Nanobody substitutions against a DUF3127 domain-containing protein

The target is a DUF3127 domain-containing protein from the PVC group.

Target sequence: MAAIYEYTGVVEKVLQLQTFASGFTKRDVVMTDDVGAESKWPNHIAFTFKKDAASMLDTVREGQRAKIRFAIDGREWTNPQGQVKYFTDLTGLKIEVLNADGSSTEPVPAPAEPDFPEDAGAIDDMPF

Starting nanobody, numbered sequentially along the chain: EVQLVESGGGLVQAGGSLRLSCVASGITISKNTIAWYRQPPGNERDWVATIVGTYTIYADSVKGRFTVSRDNAKNTLYLQMNSLEPEDTATYYCWDNDNNIWGQGTLVTVSS

In silico complex, binder last:
Amino acid sequence: MAAIYEYTGVVEKVLQLQTFASGFTKRDVVMTDDVGAESKWPNHIAFTFKKDAASMLDTVREGQRAKIRFAIDGREWTNPQGQVKYFTDLTGLKIEVLNADGSSTEPVPAPAEPDFPEDAGAIDDMPF
Amino acid sequence: EVQLVESGGGLVQAGGSLRLSCVASGITISKNTIAWYRQPPGNERDWVATIVGTYTIYADSVKGRFTVSRDNAKNTLYLQMNSLEPEDTATYYCWDNDNNIWGQGTLVTVSS
Repeated sequence: MAAIYEYTGVVEKVLQLQTFASGFTKRDVVMTDDVGAESKWPNHIAFTFKKDAASMLDTVREGQRAKIRFAIDGREWTNPQGQVKYFTDLTGLKIEVLNADGSSTEPVPAPAEPDFPEDAGAIDDMPF
Repeated sequence: EVQLVESGGGLVQAGGSLRLSCVASGITISKNTIAWYRQPPGNERDWVATIVGTYTIYADSVKGRFTVSRDNAKNTLYLQMNSLEPEDTATYYCWDNDNNIWGQGTLVTVSS
């Protein structure tokens, strides 16, 4: 498995759950942060929560500050013209809403061993 | 006890401007992540803007029209609303992300 990274920011958008013909599901969350406070181009970073991990976004609301643990995945694809294209995916493994409900006594559970480092299905291999 | 009190709502005509205030007690407003939300009549609460440190993030629907600022001496967050449209009609709430505390809200009505 590739290294696990962390990103902290504000939830900008929680996109709808996508279900593909194969039965594969995913849900994207778009994050931004204060790293862009002095930048003309603030970050808009999509993280993809696949399969069972997508349900972690059910309790996440736009405008919340959150931390995402994620893997970086890379794919090569050759288009019909024979040109090689490279795609980078940020696969969400866990999301923790920072300073959520002050009455909560339990930490956000660590994700189970992720099954996301595996290659995506045929649908995910065709980013067009 | 942490409290947030919104004020400054009222009736304003389309194209007009209004400034809302959110006065905080029990926290230091500059140290927390604070957000504005709004609830249009009969609808769910929508995110408006979040301030983190010196950086403010806006929802697309208000970007370029609304501005968040703080007065740390008064422990107060402001929402400057310009170029108001009828769809901006809502009860506006401030929310402290770090303590999960909502204010009671202030009503803004934008007429045609």

Nothing here has been tested at the bench: all structures and effects on binding are model predictions.

Mutant 1 carries p.Tyr55Trp in CDR2, where the tyrosine lies against Asp33 and Asp34 in a target loop. Predicted affinity increases, and this becomes the running best. The tryptophan keeps both contacts and also reaches the target's Val10, Thr32 and Ala37. Its larger ring probably helps by spanning the loop and the neighbouring strand surface.

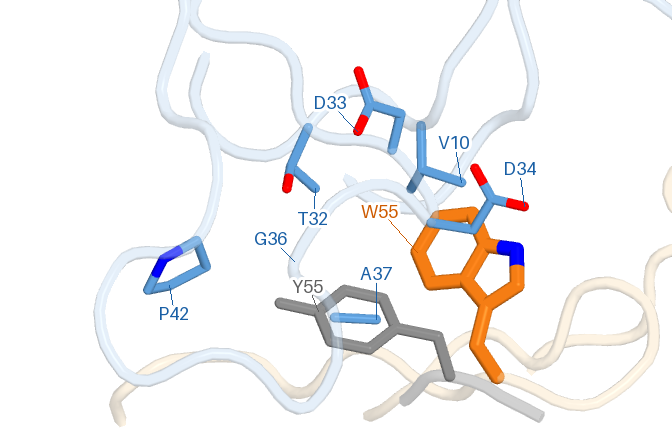
Close-up of p.Tyr55Trp, with the old side chain in gray, the new one in orange, and target residues including Val10, Thr32, Asp33, Asp34 and Ala37 in blue. Here and below, any dashes link polar atoms that lie close in one sampled model; a bond that most other predictions lack is treated as absent in the text.

Mutant 2 places p.Asp98Met in CDR3 of the running best. The aspartate's backbone forms a hydrogen bond with the backbone of target Ala100. The result is a large predicted loss, and the model cannot place the binder reliably. Methionine could make the same backbone bond, so the contacts do not explain this. The substitution is dropped.

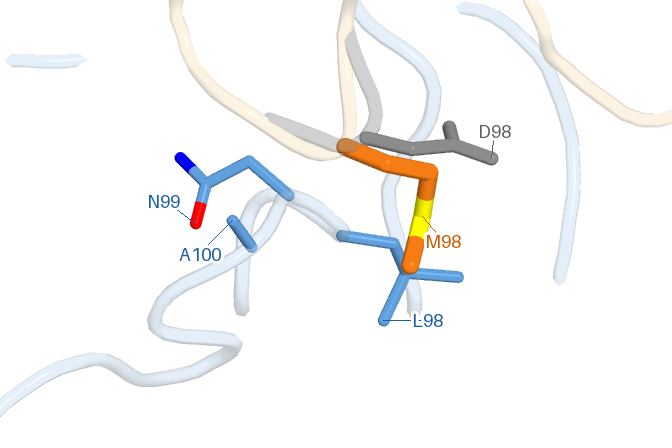
p.Asp98Met laid onto the earlier pose, beside target Leu98, Asn99 and Ala100.

Mutant 3 combines p.Thr50Asp in CDR2 with p.Asn99Gly in CDR3. Binder Thr50 rests on target Val10 and hydrogen-bonds to the backbone of Gly63, while binder Asn99 only grazes the target's Asn99 and Ala100. The pair is predicted to impair binding severely, leaving no dependable pose, and is not kept. A charge beside Val10 could be costly and glycine could loosen CDR3, but their effects cannot be separated.

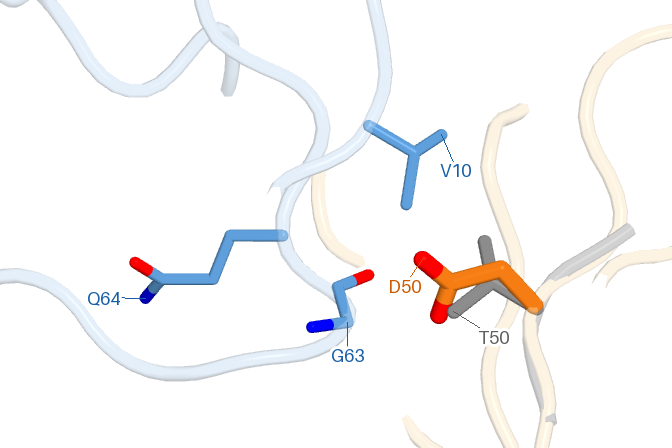
p.Thr50Asp laid onto the earlier pose, with target Val10, Gly63 and Gln64.

Mutant 4 has p.Asn97Tyr in CDR3. The asparagine hydrogen-bonds to the backbone of target Arg65 and Leu98 and also leans against Arg65. By the model, this mutant is far less likely to bind, and it is set aside. No convincing complex emerges. A small amide can both donate and accept hydrogen bonds at close range, an arrangement that a long aromatic side chain probably cannot reproduce.

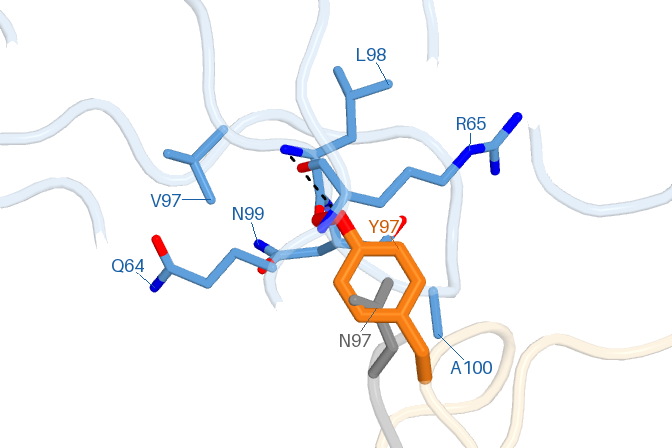
p.Asn97Tyr among target Gln64, Arg65, Val97 and Leu98.

Mutant 5 introduces p.Thr33Arg in CDR1, at a binder threonine that touches target Arg65. Predicted affinity decreases sharply, so the threonine stays. The binding mode becomes uncertain, plausibly because a long, positively charged side chain is crowded against another arginine where a short, neutral one fits.

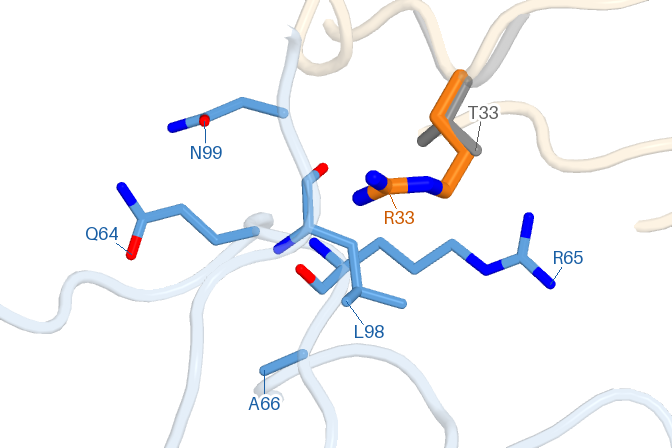
p.Thr33Arg laid onto the earlier pose, near target Gln64, Arg65 and Leu98.

Mutant 6, p.Asn97Val, replaces the binder asparagine that bonds to the backbone of target Arg65 and Leu98. It is predicted to be strongly deleterious and is discarded, with no trustworthy pose. Valine is close to asparagine in size but has no polar side-chain atoms, which suggests that the position needs hydrogen bonding and that compactness is not enough.

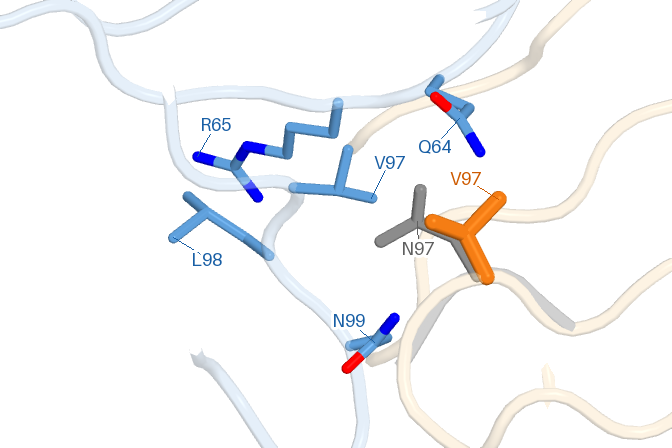
p.Asn97Val laid onto the earlier pose, with target Gln64, Arg65 and Leu98.

Mutant 7 pairs p.Asp98Val with p.Asn99Phe in CDR3. The aspartate has its backbone bond to target Ala100, and the asparagine just brushes the same target loop. The outcome is a predicted loss, and neither substitution is retained. Binder Val98 settles against target Asn99 and Thr105, but Phe99 finds no lasting partner, and binder Asn97 loses its bond to the Arg65 backbone. That lost bond may account for the decrease, though either substitution could be responsible.

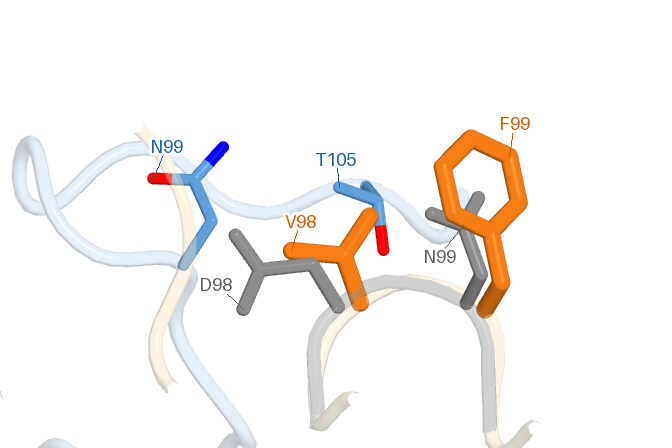
p.Asp98Val and p.Asn99Phe with target Asn99 and Thr105, the old binder laid onto the new pose.

Mutant 8 carries p.Thr50Ile, at the CDR2 residue that touches target Val10 and bonds to the Gly63 backbone. This is predicted to impair binding heavily, and the running best is unchanged. The model finds no secure placement. Isoleucine keeps threonine's branched shape and might seem a good neighbour for valine, but it is larger and lacks the hydroxyl, so it likely gives up the hydrogen bond while crowding the site.

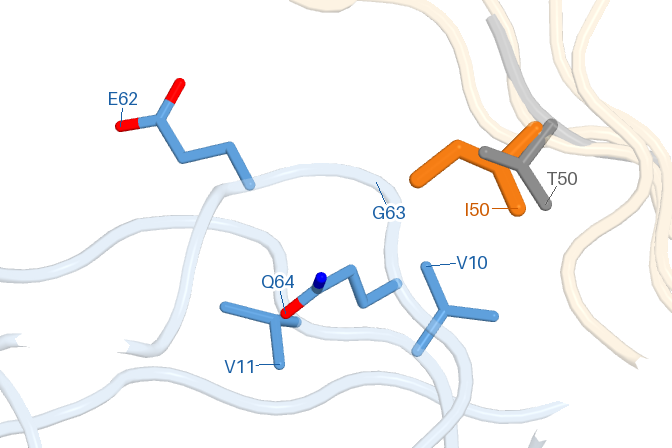
p.Thr50Ile laid onto the earlier pose, facing target Val10, Glu62 and Gly63.

Mutant 9 makes p.Asn97Ile, exchanging the amide that binds the target backbone at Arg65 and Leu98. A large predicted loss follows, without a credible pose, and the asparagine remains. As with valine, extra hydrophobic surface appears to be no replacement for pairing with the target's exposed backbone groups.

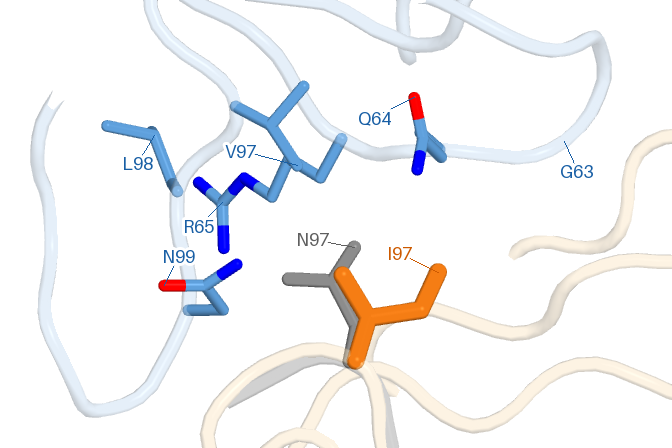
p.Asn97Ile laid onto the earlier pose, next to target Gln64, Arg65 and Leu98.

Mutant 10 has p.Ile57Val in CDR2, where the isoleucine covers Val10 and Thr32 on the target's strands. The substitution is predicted to be beneficial and joins p.Tyr55Trp in the running best. Valine stays on Val10 but no longer touches Thr32 in this structure, so added contact does not explain the gain. One possibility is that the shorter side chain fits more easily beside binder Trp55, which uses the same patch.

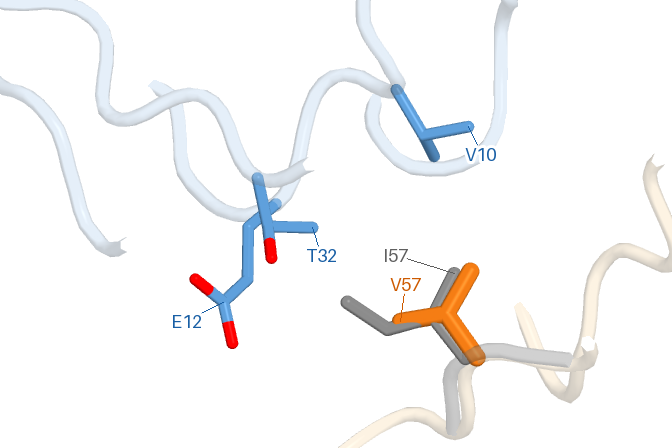
p.Ile57Val over target Val10, Glu12 and Thr32.

Mutant 11 applies p.Asp98Met to the updated running best, in which the aspartate makes only glancing contact with target Leu98, Asn99 and Ala100. The model rates it much less likely to bind, and it is rejected. Once more the pose is unresolved. So little direct contact is at stake that an effect on the shape of CDR3 seems more plausible.

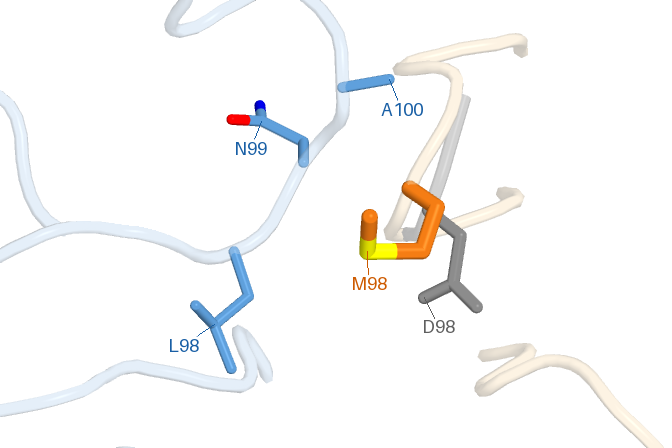
p.Asp98Met laid onto the preceding design's pose, alongside target Leu98, Asn99 and Ala100.

Mutant 12 introduces p.Trp95Thr at the base of CDR3, where the tryptophan lies on target Gln64. Predicted affinity falls steeply, and the mutant is not adopted. The threonine has no stable target contact, and the binder shifts. Binder Trp47 now meets target Val10, Trp55 trades Thr32 for Gly9, and Trp102 leaves Arg61. The backbone partner of binder Asn97 changes from Arg65 to Gly63. In this sequence, the large ring seems to help hold the binder in register.

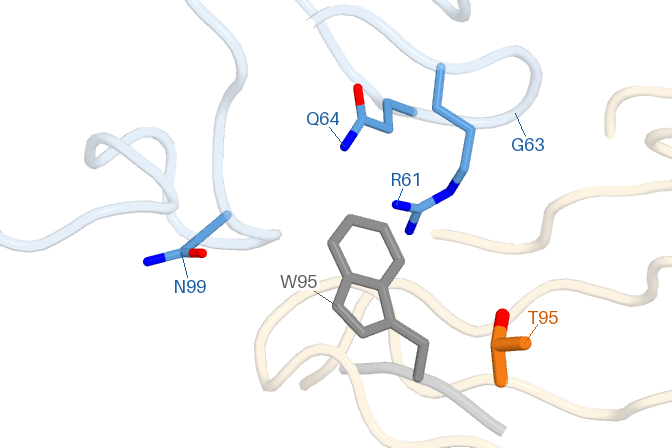
p.Trp95Thr near target Arg61, Gly63 and Gln64.

Mutant 13 carries p.Asn100Pro, at a CDR3 asparagine that contacts target Asn99. It is predicted to be highly deleterious and goes no further. No reliable complex is found. Proline removes a backbone hydrogen-bond donor and restricts the chain, which may distort the loop that presents binder Asn97.

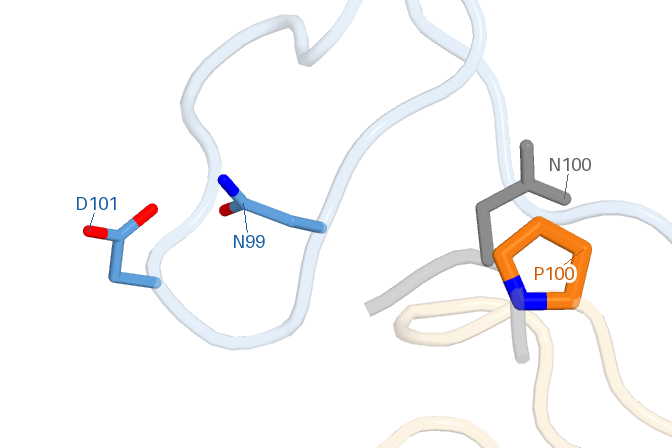
p.Asn100Pro beside target Asn99 and Asp101.

Mutant 14 makes p.Val57Pro in CDR2, where the valine sits on target Val10. Predicted affinity decreases, and valine is kept. Proline still touches Val10, and there are even new contacts from binder Tyr37 to Glu62 and from Trp95 to Arg61. These do not explain the loss, which may instead come from proline straining the binder's backbone.

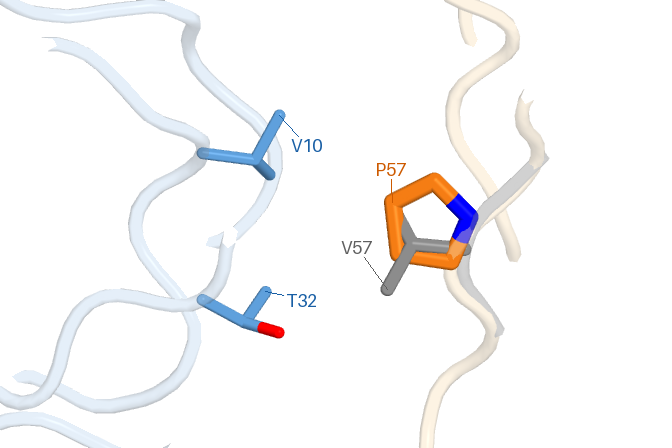
p.Val57Pro with target Val10 and Thr32, the old binder laid onto the new pose.

Mutant 15, p.Thr50Phe, changes the binder threonine lying between target Val10 and the Gly63 backbone. The predicted loss is large, no pose is well supported, and the running best stands. Phenylalanine cannot supply the hydroxyl's hydrogen bond, and its ring is probably too big for this spot.

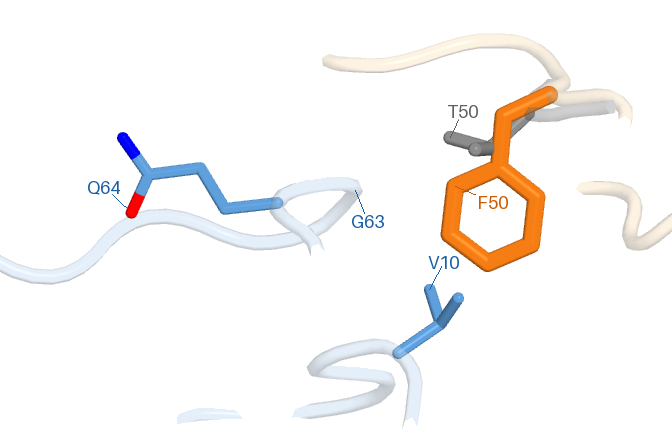
p.Thr50Phe laid onto the earlier pose, against target Val10, Gly63 and Gln64.

Mutant 16 combines p.Thr33Glu with p.Thr50Lys. The CDR1 threonine touches target Arg65, and the CDR2 threonine engages Val10 and Gly63. Together they make binding far less likely, by the model, and both are dropped. Glutamate could in principle pair with Arg65, but there is no clear pose to show it. Lysine's length and charge at position 50 could be enough to cause the loss, so glutamate's own effect remains unknown.

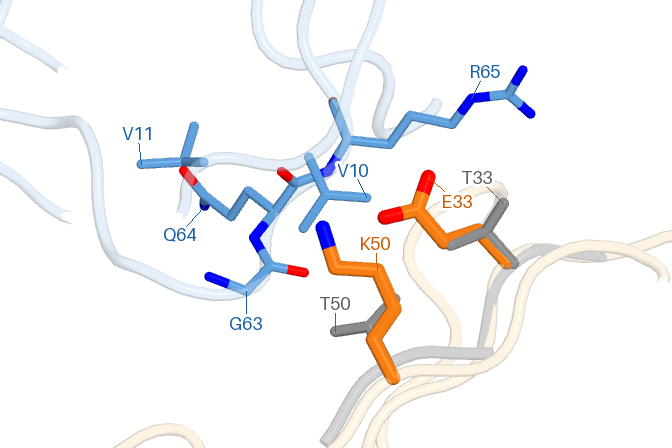
p.Thr33Glu and p.Thr50Lys laid onto the earlier pose, with target Val10, Gly63 and Arg65.

Mutant 17 joins p.Ala35Thr in CDR1 to p.Thr50Ser. The alanine has no consistent target contact, while the threonine meets Val10 and bonds to Gly63. The combination is predicted to impair binding greatly and is not carried forward. Its placement on the target is uncertain. Serine keeps a hydroxyl but lacks the methyl group that may serve packing on Val10, and added bulk at position 35 could disturb the binder itself. Either might be the cause.

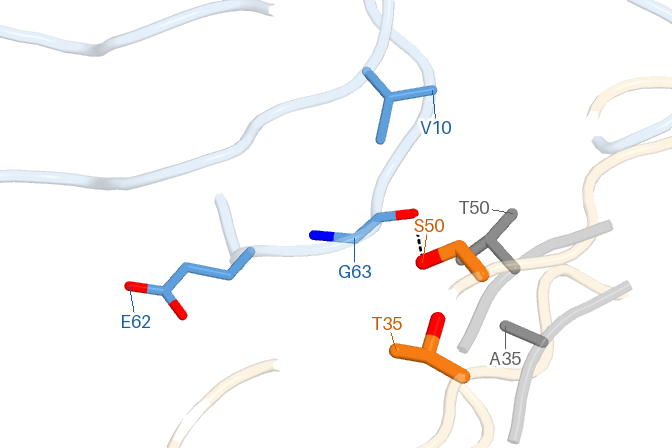
p.Ala35Thr and p.Thr50Ser near target Val10, Glu62 and Gly63.

Mutant 18 carries p.Val52Leu in CDR2 and p.Asp98Asn in CDR3. The valine rests against target Arg65, and the aspartate skims the loop from Leu98 to Ala100. The pair gives a large predicted loss and is left out. Leucine still touches Arg65 and the new asparagine contacts Ala100, while binder Tyr37 loses its hydrogen bond to Arg61. These modest changes hardly explain the size of the effect, and neither substitution is isolated.

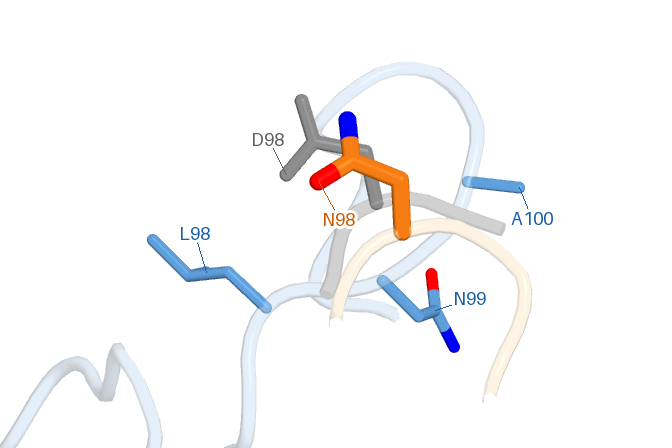
p.Asp98Asn beside target Leu98, Asn99 and Ala100.

Mutant 19 brings together p.Trp95Thr and p.Asp98Met. In the running best, the tryptophan lies on target Gln64 and the aspartate has only faint contact with the loop at Leu98 to Ala100. The pair is predicted to improve binding and becomes the running best, although each substitution alone gives a large predicted loss in the same background.

Binder Thr95 makes no steady contact, while Met98 packs against target Val97. Binder Asn97 gains a hydrogen bond from its own backbone to Gln64 and packs against Gln64 and Arg65, whereas binder Tyr37 and Trp102 let go of Arg61. A reasonable inference is that removing the bulky ring lets CDR3 settle closer to the target strand, an arrangement that pays off when methionine is there to meet Val97.

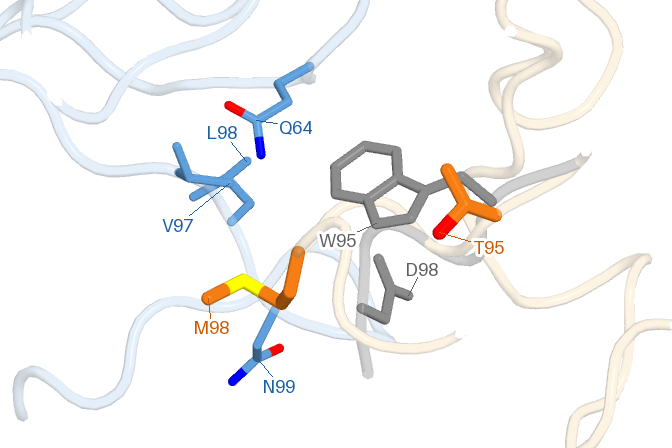
p.Trp95Thr and p.Asp98Met with target Gln64, Val97, Leu98 and Asn99, the old binder laid onto the new pose.

Mutant 19 is the best design overall, carrying p.Tyr55Trp, p.Ile57Val, p.Trp95Thr and p.Asp98Met. It shows a large predicted gain over the starting nanobody, although confidence in its modelled interface is only moderate.

Final sequence: EVQLVESGGGLVQAGGSLRLSCVASGITISKNTIAWYRQPPGNERDWVATIVGTWTVYADSVKGRFTVSRDNAKNTLYLQMNSLEPEDTATYYCTDNMNNIWGQGTLVTVSS

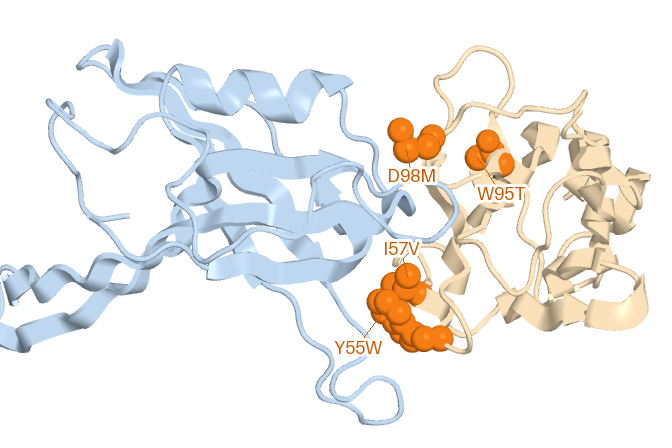
The whole final complex, with the target in pale blue, the binder in pale orange and the side chains that differ from the start as orange spheres.

The predictions favor a binder that covers the target's Val10 and Thr32 with nonpolar surface and hydrogen-bonds to its exposed backbone. On the first patch, this means a broad tryptophan at binder position 55, extending to target Asp33 and Asp34, and a compact valine at 57, which touches both Val10 and Thr32 in the final complex. For the backbone, they favor small polar side chains: Thr50 for target Gly63, and Asn97 for Arg65 and Leu98. Framework residues complete the interface, with Trp47 on target Val10, Glu12, Glu62 and Gly63, Tyr37 bonding to the Glu62 backbone, and Asp60 forming a salt bridge with Lys13 despite the like charge of nearby Glu12. None of these framework positions is varied, so their importance is inferred from contacts alone.

The model disfavors hydrophobic or aromatic replacements at binder positions 50 and 97, arginine at 33 facing target Arg65, and proline at 57 or 100. In CDR3, it favors a small threonine at 95 together with a methionine at 98 that reaches target Val97, and it disfavors either one without the other.